The target is a lipoyl-binding domain-containing protein from the Bacteroidota/Chlorobiota group.

Target sequence: MLEKDKTLRNFTIGGIYYKTSLTNKFKNREPYEEPNTNLVKAFIPGTIVEIKVKHGQKVLEGEPLLLLEAMKMRNIIIAPKDARIKKLWVKVNDLVSRNQLLIELY

Starting minibinder: DRLFDEFMLYHKEYADVVNANGSEAIREEGYRAINLINRPIQRAMADLRKYRRELREAIEDLKRLIVEFRALQ

In silico complex, binder last:
């Protein structure tokens, strides 16, 4: 419900306020560069529901690229770094496997 | 990968518990929570040690959230 404090991530379930270890995950450690950071892969298997980007589009780290439906829940696939979209390897309604290439960046 | 299989086990249980709730507002909070859990995993996919750490932390978060969402049923 109230998500204004980026350094402390709290959320409400049924009107009950929770403070969880989720807040620790948004602090620290800029990503370390790796040879394959231009390849955006599915972290879980699922079905592509929506693609939010197109070829040549500039994206920022953390920006939503597409929605992947798994177990009737929509999972946001995010950009791992500031980049541009080089190629979309998938389309809406595609069934994808774990580690399947979804988007190539440059 | 035993760690990823364990993550998927709890992810599935969490999804079942959230989706079983009759309140749309509570289900939406559950969907938002899973996306918060998943973001660090996605950011860590290129760094094996960090990726494994984020999977372990996600498993612990899911265990807690499953208990909390069941209490709301």
């Amino acid at each position: 419900m109230l998500e204004k404090d980026k350094t402390l991530r709290n959320f409400t379930i049924g009107g009950i306020y929770y403070k969880t270890s989720l807040t620790n995950k948004f602090k620290n450690r800029e990503p370390y560069e790796e040879p394959n950071t231009n390849l955006v892969k599915a972290f879980i298997p699922g079905t592509i529901v929506e693609i939010k980007v197109k070829h040549g589009q500039k994206v920022l780290e953390g920006e939503p690229l597409l929605l992947l439906e798994a177990m009737k829940m929509r999972n946001i696939i995010i950009a791992p770094k500031d980049a541009r979209i080089k190629k979309l390897w998938v389309k809406v309604n595609d069934l994808v496997s774990r580690n399947q290439l979804l988007i190539e960046l440059y | 990968d035993r760690l990823f299989d364990e993550f998927m086990l709890y992810h599935k249980e969490y999804a079942d518990v959230v989706n079983a709730n009759g309140s749309e507002a509570i289900r939406e909070e559950g969907y938002r929570a899973i996306n918060l859990i998943n973001r660090p995993i996605q950011r860590a996919m290129a760094d094996l040690r960090k990726y494994r750490r984020e999977l372990r932390e996600a498993i612990e978060d899911l265990k807690r959230l499953i208990v909390e969402f069941r209490a709301l049923q």

All structures and changes in binding described here are computed, and none has been measured.

## Mutant 1

The replacement p.Gln42Leu changes a binder helix 2 residue that lies against target Phe43, Ile77 and Ile78 and hydrogen-bonds to the backbone of Ile76 and Ile78. Predicted affinity decreases sharply, so the starting design remains the parent, the best design so far. Leucine keeps the packing but cannot make those bonds, which suggests that this target strand needs a polar partner.

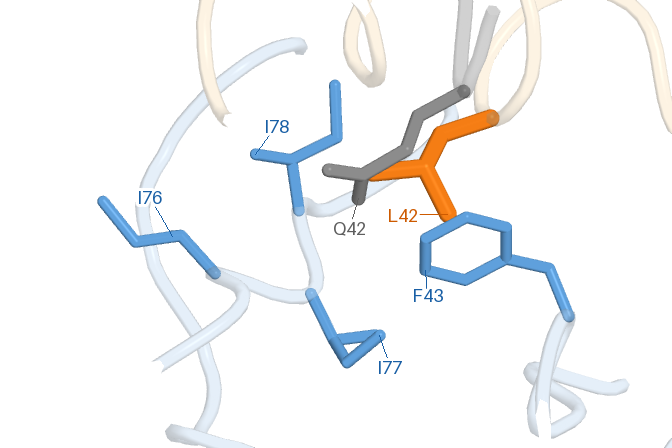
Binder p.Gln42Leu with target Phe43 and Ile76 to Ile78, showing the old side chain in gray, the new in orange and the target's residues in blue. In every panel, a dashed line is a polar contact in that particular model; a bond that most other predictions lack is treated as absent in the text.

## Mutant 2

This mutant combines p.His11Ile, p.Ala15Val, p.Gln42Arg and p.Ala58Glu. Binder His11 and Ala15 touch target Met71 and Met73 respectively, Gln42 holds the strand, and Ala58 grazes target Lys25. The calculation strongly disfavors the set. No reliable binding arrangement emerges, so losing Gln42 is only a suspected cause.

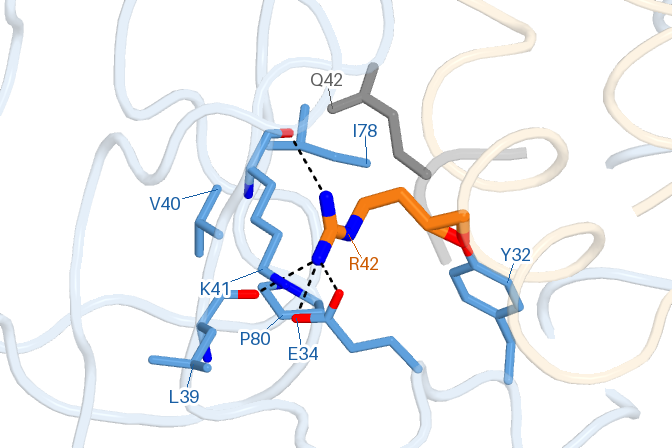
Binder p.Gln42Arg with target residues including Val40, Lys41 and Ile78.

## Mutant 3

In helix 2, p.Glu29Arg reverses the charge of a residue resting on target Thr12. Predicted affinity increases, and this becomes the parent. Arg29 has no lasting target contact, the binder shifts, and its Asp61 loses a salt bridge to target Lys25. These contacts do not explain the gain.

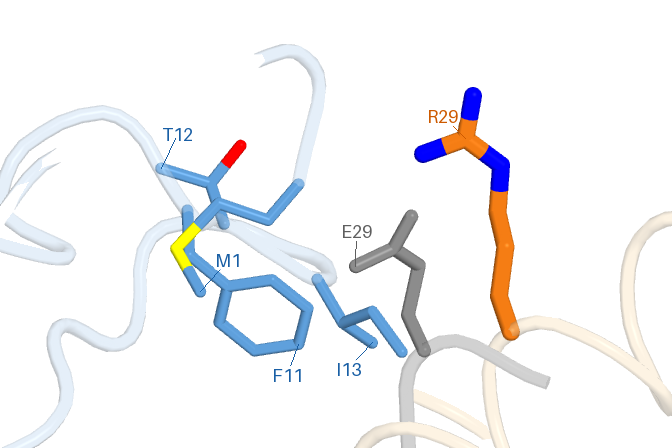
Binder p.Glu29Arg with target Phe11, Thr12 and Ile13.

## Mutant 4

Here p.Asn35Leu comes with p.Lys50Leu. Binder Asn35 bonds to the backbone of target Arg74 and Ile76 and packs against Ile76, while Lys50 has no regular partner. The pair is predicted to destabilize the complex greatly. Leu35 touches target Asn75 and Ile76, and Leu50 reaches target Phe26 and Tyr32. The added packing probably cannot repay the lost backbone bonds, though neither replacement is tested alone.

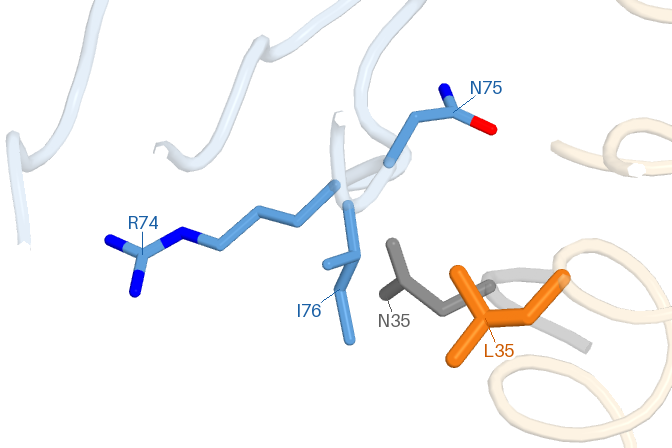
Binder p.Asn35Leu with target Arg74, Asn75 and Ile76.

## Mutant 5

In helix 1, p.His11Tyr enlarges a ring that touches target Met71. The replacement is computed to be unfavorable. Tyrosine contacts target Ile44, Ala70, Met71, Met73 and Asn75, hydrogen-bonding to Asn75 and the Ala70 backbone. However, the binder moves: its Met8 leaves target Met71, and its Gln42 and Arg43 stop packing against target Ile78. Those losses may outweigh the local gain.

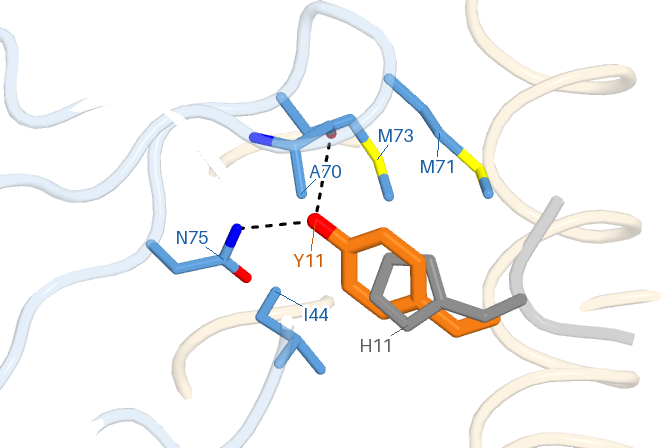
Binder p.His11Tyr with target Ile44, Ala70, Met71, Met73 and Asn75.

## Mutant 6

The replacements are p.Tyr31Ala, p.Arg32Met, p.Ala33Val and p.Phe69Leu. In the parent, Tyr31 covers target Met73, Ala33 brushes target Ile13, and the other two lack steady contacts. Predicted affinity decreases. Leu69 finds target Phe11, but Ala31 hardly reaches Met73. Uncovering that methionine is a plausible cost, although the other changes could contribute.

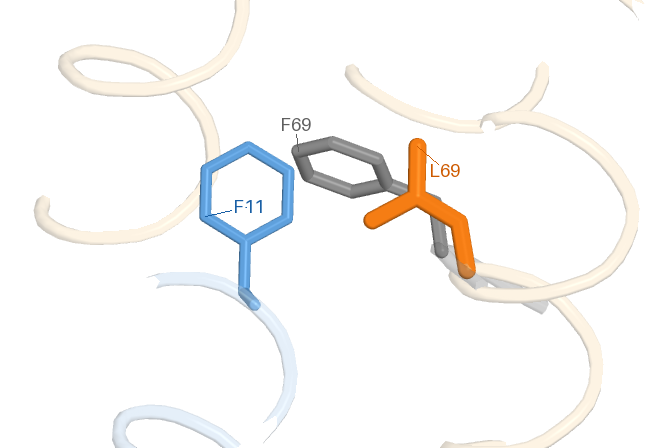
Binder p.Phe69Leu with target Phe11, the old binder superimposed on the new pose.

## Mutant 7

This mutant carries p.Met8Val, p.Asn35Phe, p.Ile37Trp and p.Glu68Ala. Binder Met8 sits against target Ile44 and Met71, and Asn35 bonds to the strand, while Ile37 and Glu68 have no consistent contacts. The combination is predicted to be severely damaging. The binder cannot be placed with confidence. Losing the Asn35 amide would fit mutant 4, but the cause is not isolated.

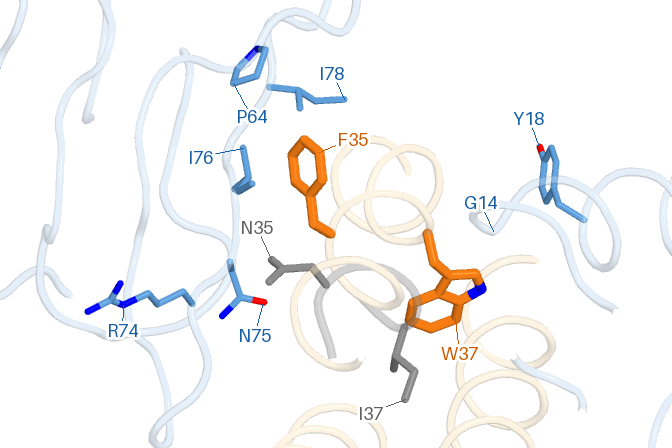
Binder p.Asn35Phe and p.Ile37Trp with target residues including Tyr18, Arg74, Asn75 and Ile76.

## Mutant 8

With p.Lys12Ile and p.Glu68Ile, two charged residues become hydrophobic. Only Lys12 has a steady partner, target Met71. Predicted affinity is essentially unchanged, and the parent stays. Ile12 keeps that contact and Ile68 meets target Ile13 and Tyr18, so extra packing from helix 3 seems to add little.

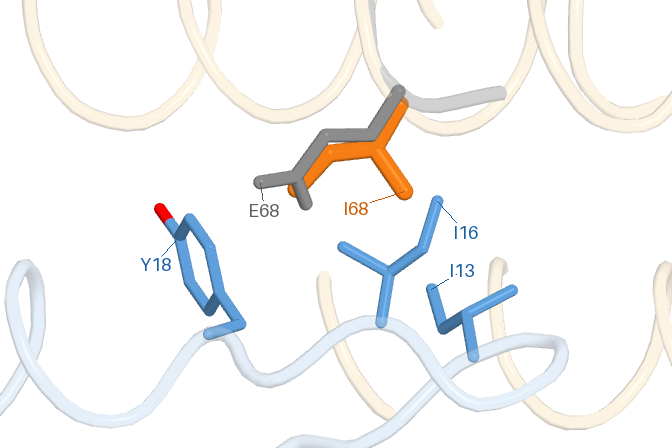
Binder p.Glu68Ile with target Ile13, Ile16 and Tyr18, the old binder overlaid on the new pose.

## Mutant 9

The replacement p.Leu36Phe enlarges a helix 2 residue with no stable target contact in the parent. It is predicted to be tolerated, without benefit, and is not kept. Phenylalanine finds no partner either, which probably explains the indifference.

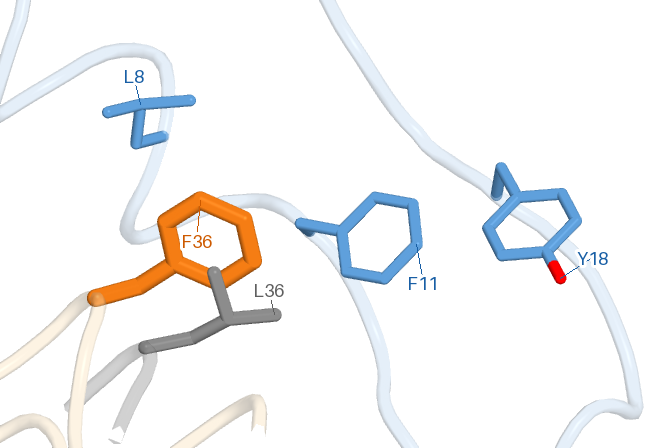
Binder p.Leu36Phe with target Leu8, Phe11 and Tyr18.

## Mutant 10

Here p.Phe4Tyr accompanies p.Tyr31Gln. Binder Phe4 lies against target Ile44 and Arg98, and Tyr31 against target Met73. The pair is predicted to stabilize the complex and is carried forward. Tyr4 retains Arg98 and bonds to the backbone of target Phe43. Gln31 retains Met73 and adds packing and a backbone bond at target Arg74. Either new bond could help, since each supplies a polar partner while preserving some packing.

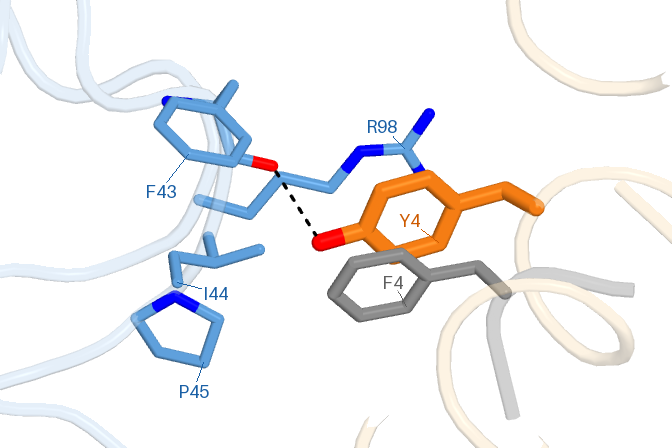
Binder p.Phe4Tyr with target Phe43, Ile44, Pro45 and Arg98.

## Mutant 11

This set comprises p.His11Arg, p.Arg29Glu, p.Gln31Lys and p.Asp61Ala. Binder His11 touches target Met71, Gln31 engages target Met73 and Arg74, and the others have no steady partners. Predicted affinity decreases steeply. Arg11 gains a bond to target Asn75, but Lys31 disengages and binder Arg39 loses its bond to target Gly62. Losing the Gln31 contacts and undoing mutant 3 may both matter.

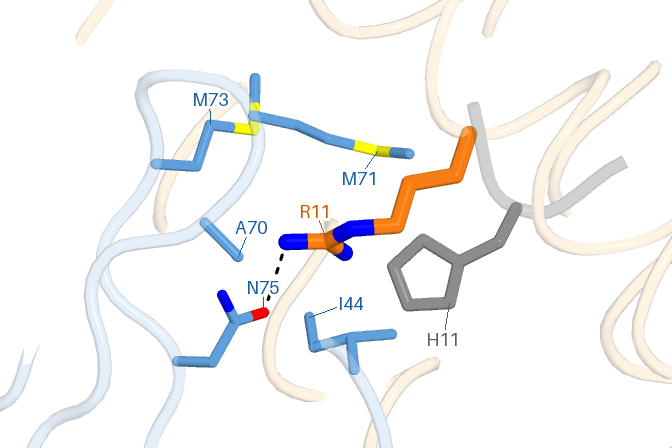
Binder p.His11Arg with target residues including Met71, Met73 and Asn75.

## Mutant 12

The replacements are p.Arg29Lys, p.Gln31Asn, p.Glu54Thr and p.Glu68Gln. Of the old residues, only Gln31 consistently meets the target, at Met73 and Arg74. The set is computed to be about neutral, leaving the parent in place. Asn31 reproduces the packing and backbone bond, suggesting that either amide length serves.

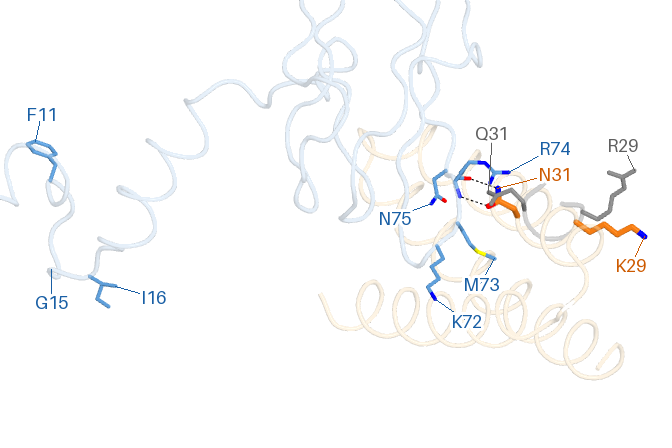
Binder p.Gln31Asn and p.Arg29Lys with target residues including Phe11, Met73 and Arg74.

## Mutant 13

This mutant joins p.Gly30Leu, p.Arg32Ala, p.Ile34Phe and p.Gln42Met. Binder Ile34 contacts target Met73, Gly30 just reaches it, Arg32 has no steady partner, and Gln42 bonds to the strand. The result is computed to be highly unfavorable. There is no dependable structure to inspect. Methionine cannot reproduce the glutamine's bonds, and the added bulk may crowd Met73.

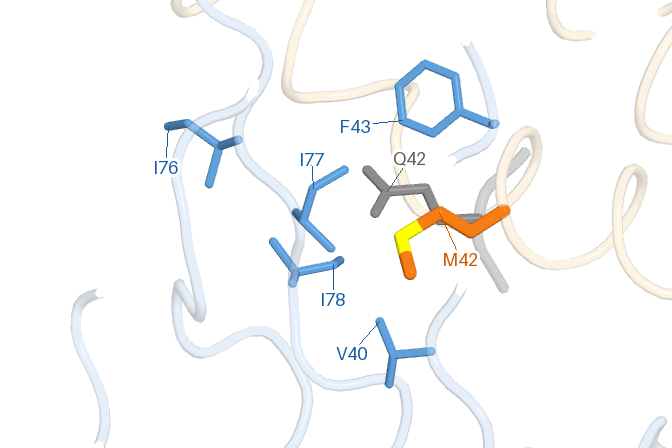
Binder p.Gln42Met with target Val40, Phe43 and Ile76 to Ile78.

## Mutant 14

Now p.His11Tyr is made on the current parent, where His11 still touches target Met71. The calculation disfavors it. Tyrosine makes the same contacts as in mutant 5, while binder Gln42 loses packing with target Ile78, Arg43 its salt bridge to target Glu61, and Met45 its contact with target Lys41. Accommodating the ring apparently loosens the far end of helix 2 in this background.

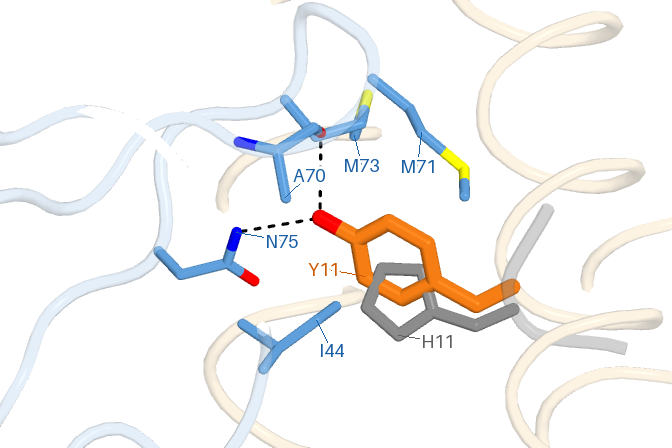
Binder p.His11Tyr beside target Ile44, Ala70, Met71, Met73 and Asn75.

## Mutant 15

Here p.Tyr4Asp is paired with p.Arg29Leu. Binder Tyr4 bonds to the target's Phe43 backbone and leans on its Arg98, while Arg29 lacks a steady contact. The pair is predicted to be very damaging. Asp4 forms a salt bridge with Arg98, and Leu29 touches target Ile13. The charge pair is probably a poor substitute for an aromatic ring, though position 29 may share the blame.

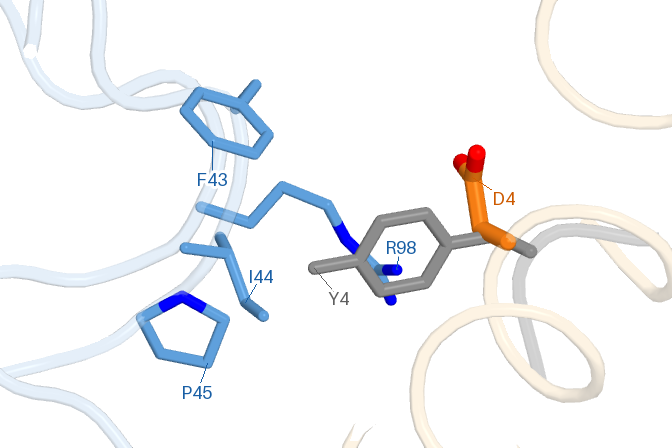
Binder p.Tyr4Asp with target Phe43, Ile44, Pro45 and Arg98.

## Mutant 16

This mutant combines p.His11Tyr, p.Ile34Leu, p.Arg39Ile and p.Ala46Gly. Binder His11, Ile34 and Ala46 touch target Met71, Met73 and Pro35 respectively. Arg39 lies on target Ile78 and bonds to the Gly62 backbone. The combination is predicted to be advantageous and becomes the parent.

Tyr11 makes its familiar contacts, Leu34 keeps Met73, Ile39 keeps Ile78 without the Gly62 bond, and Gly46 only skims Pro35. This time binder Gln42, Arg43 and Met45 hold their contacts. Since tyrosine alone is disfavored, its companions may let the helix accommodate it, but none can be credited individually.

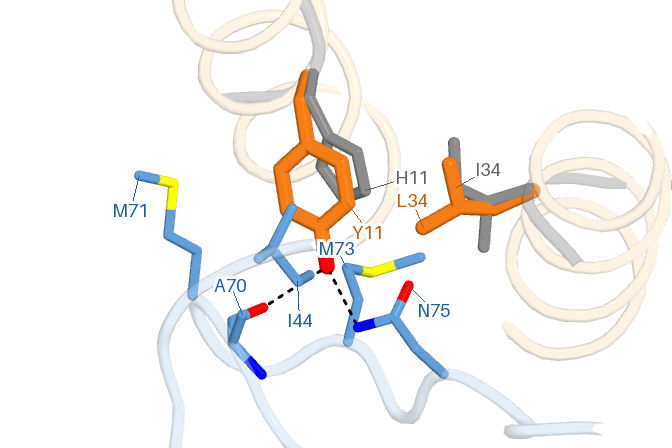
Binder p.His11Tyr and p.Ile34Leu with target Ile44, Ala70, Met71, Met73 and Asn75, the old binder overlaid on the new pose.

## Mutant 17

The replacements p.Tyr4Phe and p.Gly46Val alter the ring at target Phe43 and Arg98 and the loop residue grazing target Pro35. Predicted affinity stays about level, and neither is kept. Phe4 trades the backbone bond for packing with target Ile44, while Val46 meets target Pro35 and Thr37. The hydroxyl may be dispensable, unless valine compensates for its loss.

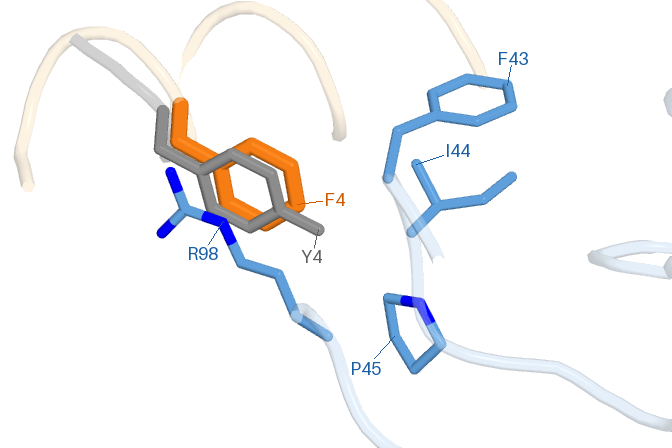
Binder p.Tyr4Phe with target Phe43, Ile44, Pro45 and Arg98.

## Mutant 18

In the same binder loop, p.Asp47Gln neutralizes a residue with no persistent target contact. The calculation neither favors nor disfavors it, so the parent stands. Gln47 reaches target Pro35, a contact that appears to be worth little.

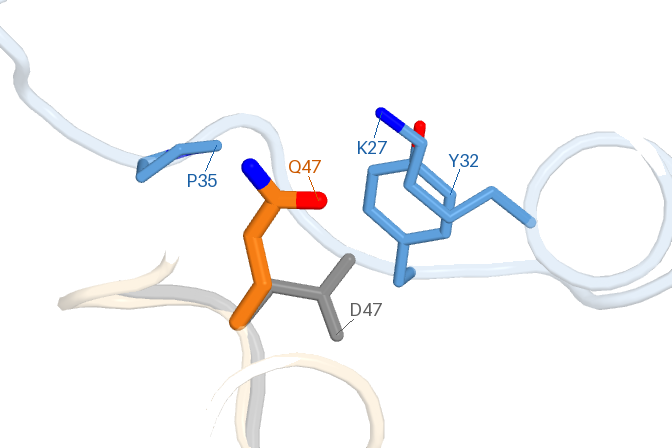
Binder p.Asp47Gln with target Lys27, Tyr32 and Pro35, the old binder superimposed on the new pose.

## What the predictions favor

The best design overall is mutant 16: DRLYDEFMLYYKEYADVVNANGSEAIRERGQRALNLINIPIQRAMGDLRKYRRELREAIEDLKRLIVEFRALQ

It carries p.Phe4Tyr, p.His11Tyr, p.Glu29Arg, p.Tyr31Gln, p.Ile34Leu, p.Arg39Ile and p.Ala46Gly. Its predicted affinity is far above that of the starting design, and its interface is modelled with confidence.

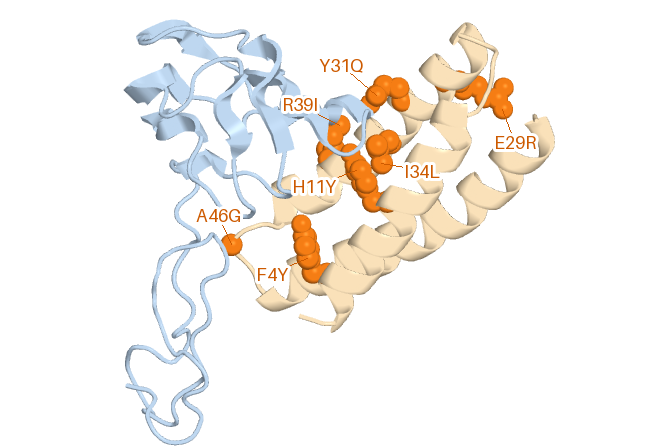
The final complex, with the target in pale blue, the binder in pale orange and side chains that differ from the start as orange spheres.

Above all, the predictions favor a row of amides on binder helix 2 facing the target strand from Arg74 to Ile78. Binder Gln31 (or asparagine), Asn35 and Gln42 bond to its backbone, while Asn38, never varied, bonds to target Asn75.

Nonpolar packing surrounds that row, with binder Met8 on target Ile44, Ala15 and Leu34 on target Met73, and Ile39 on target Ile78. Binder position 4 suits an aromatic ring beside target Arg98. Tyrosine at 11 is favored only in the combination that preserves the contacts of binder Gln42, Arg43 and Met45. Arginine is preferred to glutamate at 29, for reasons the contacts leave unclear.

The predictions argue against hydrophobic replacement of binder Gln42 and, on evidence from combined replacements, of Asn35. Alanine or lysine at 31 and aspartate at 4 also occur only in disfavored mutants. Extra peripheral packing brings little computed benefit, and new contacts are best avoided if they cost the binder its hold on the strand.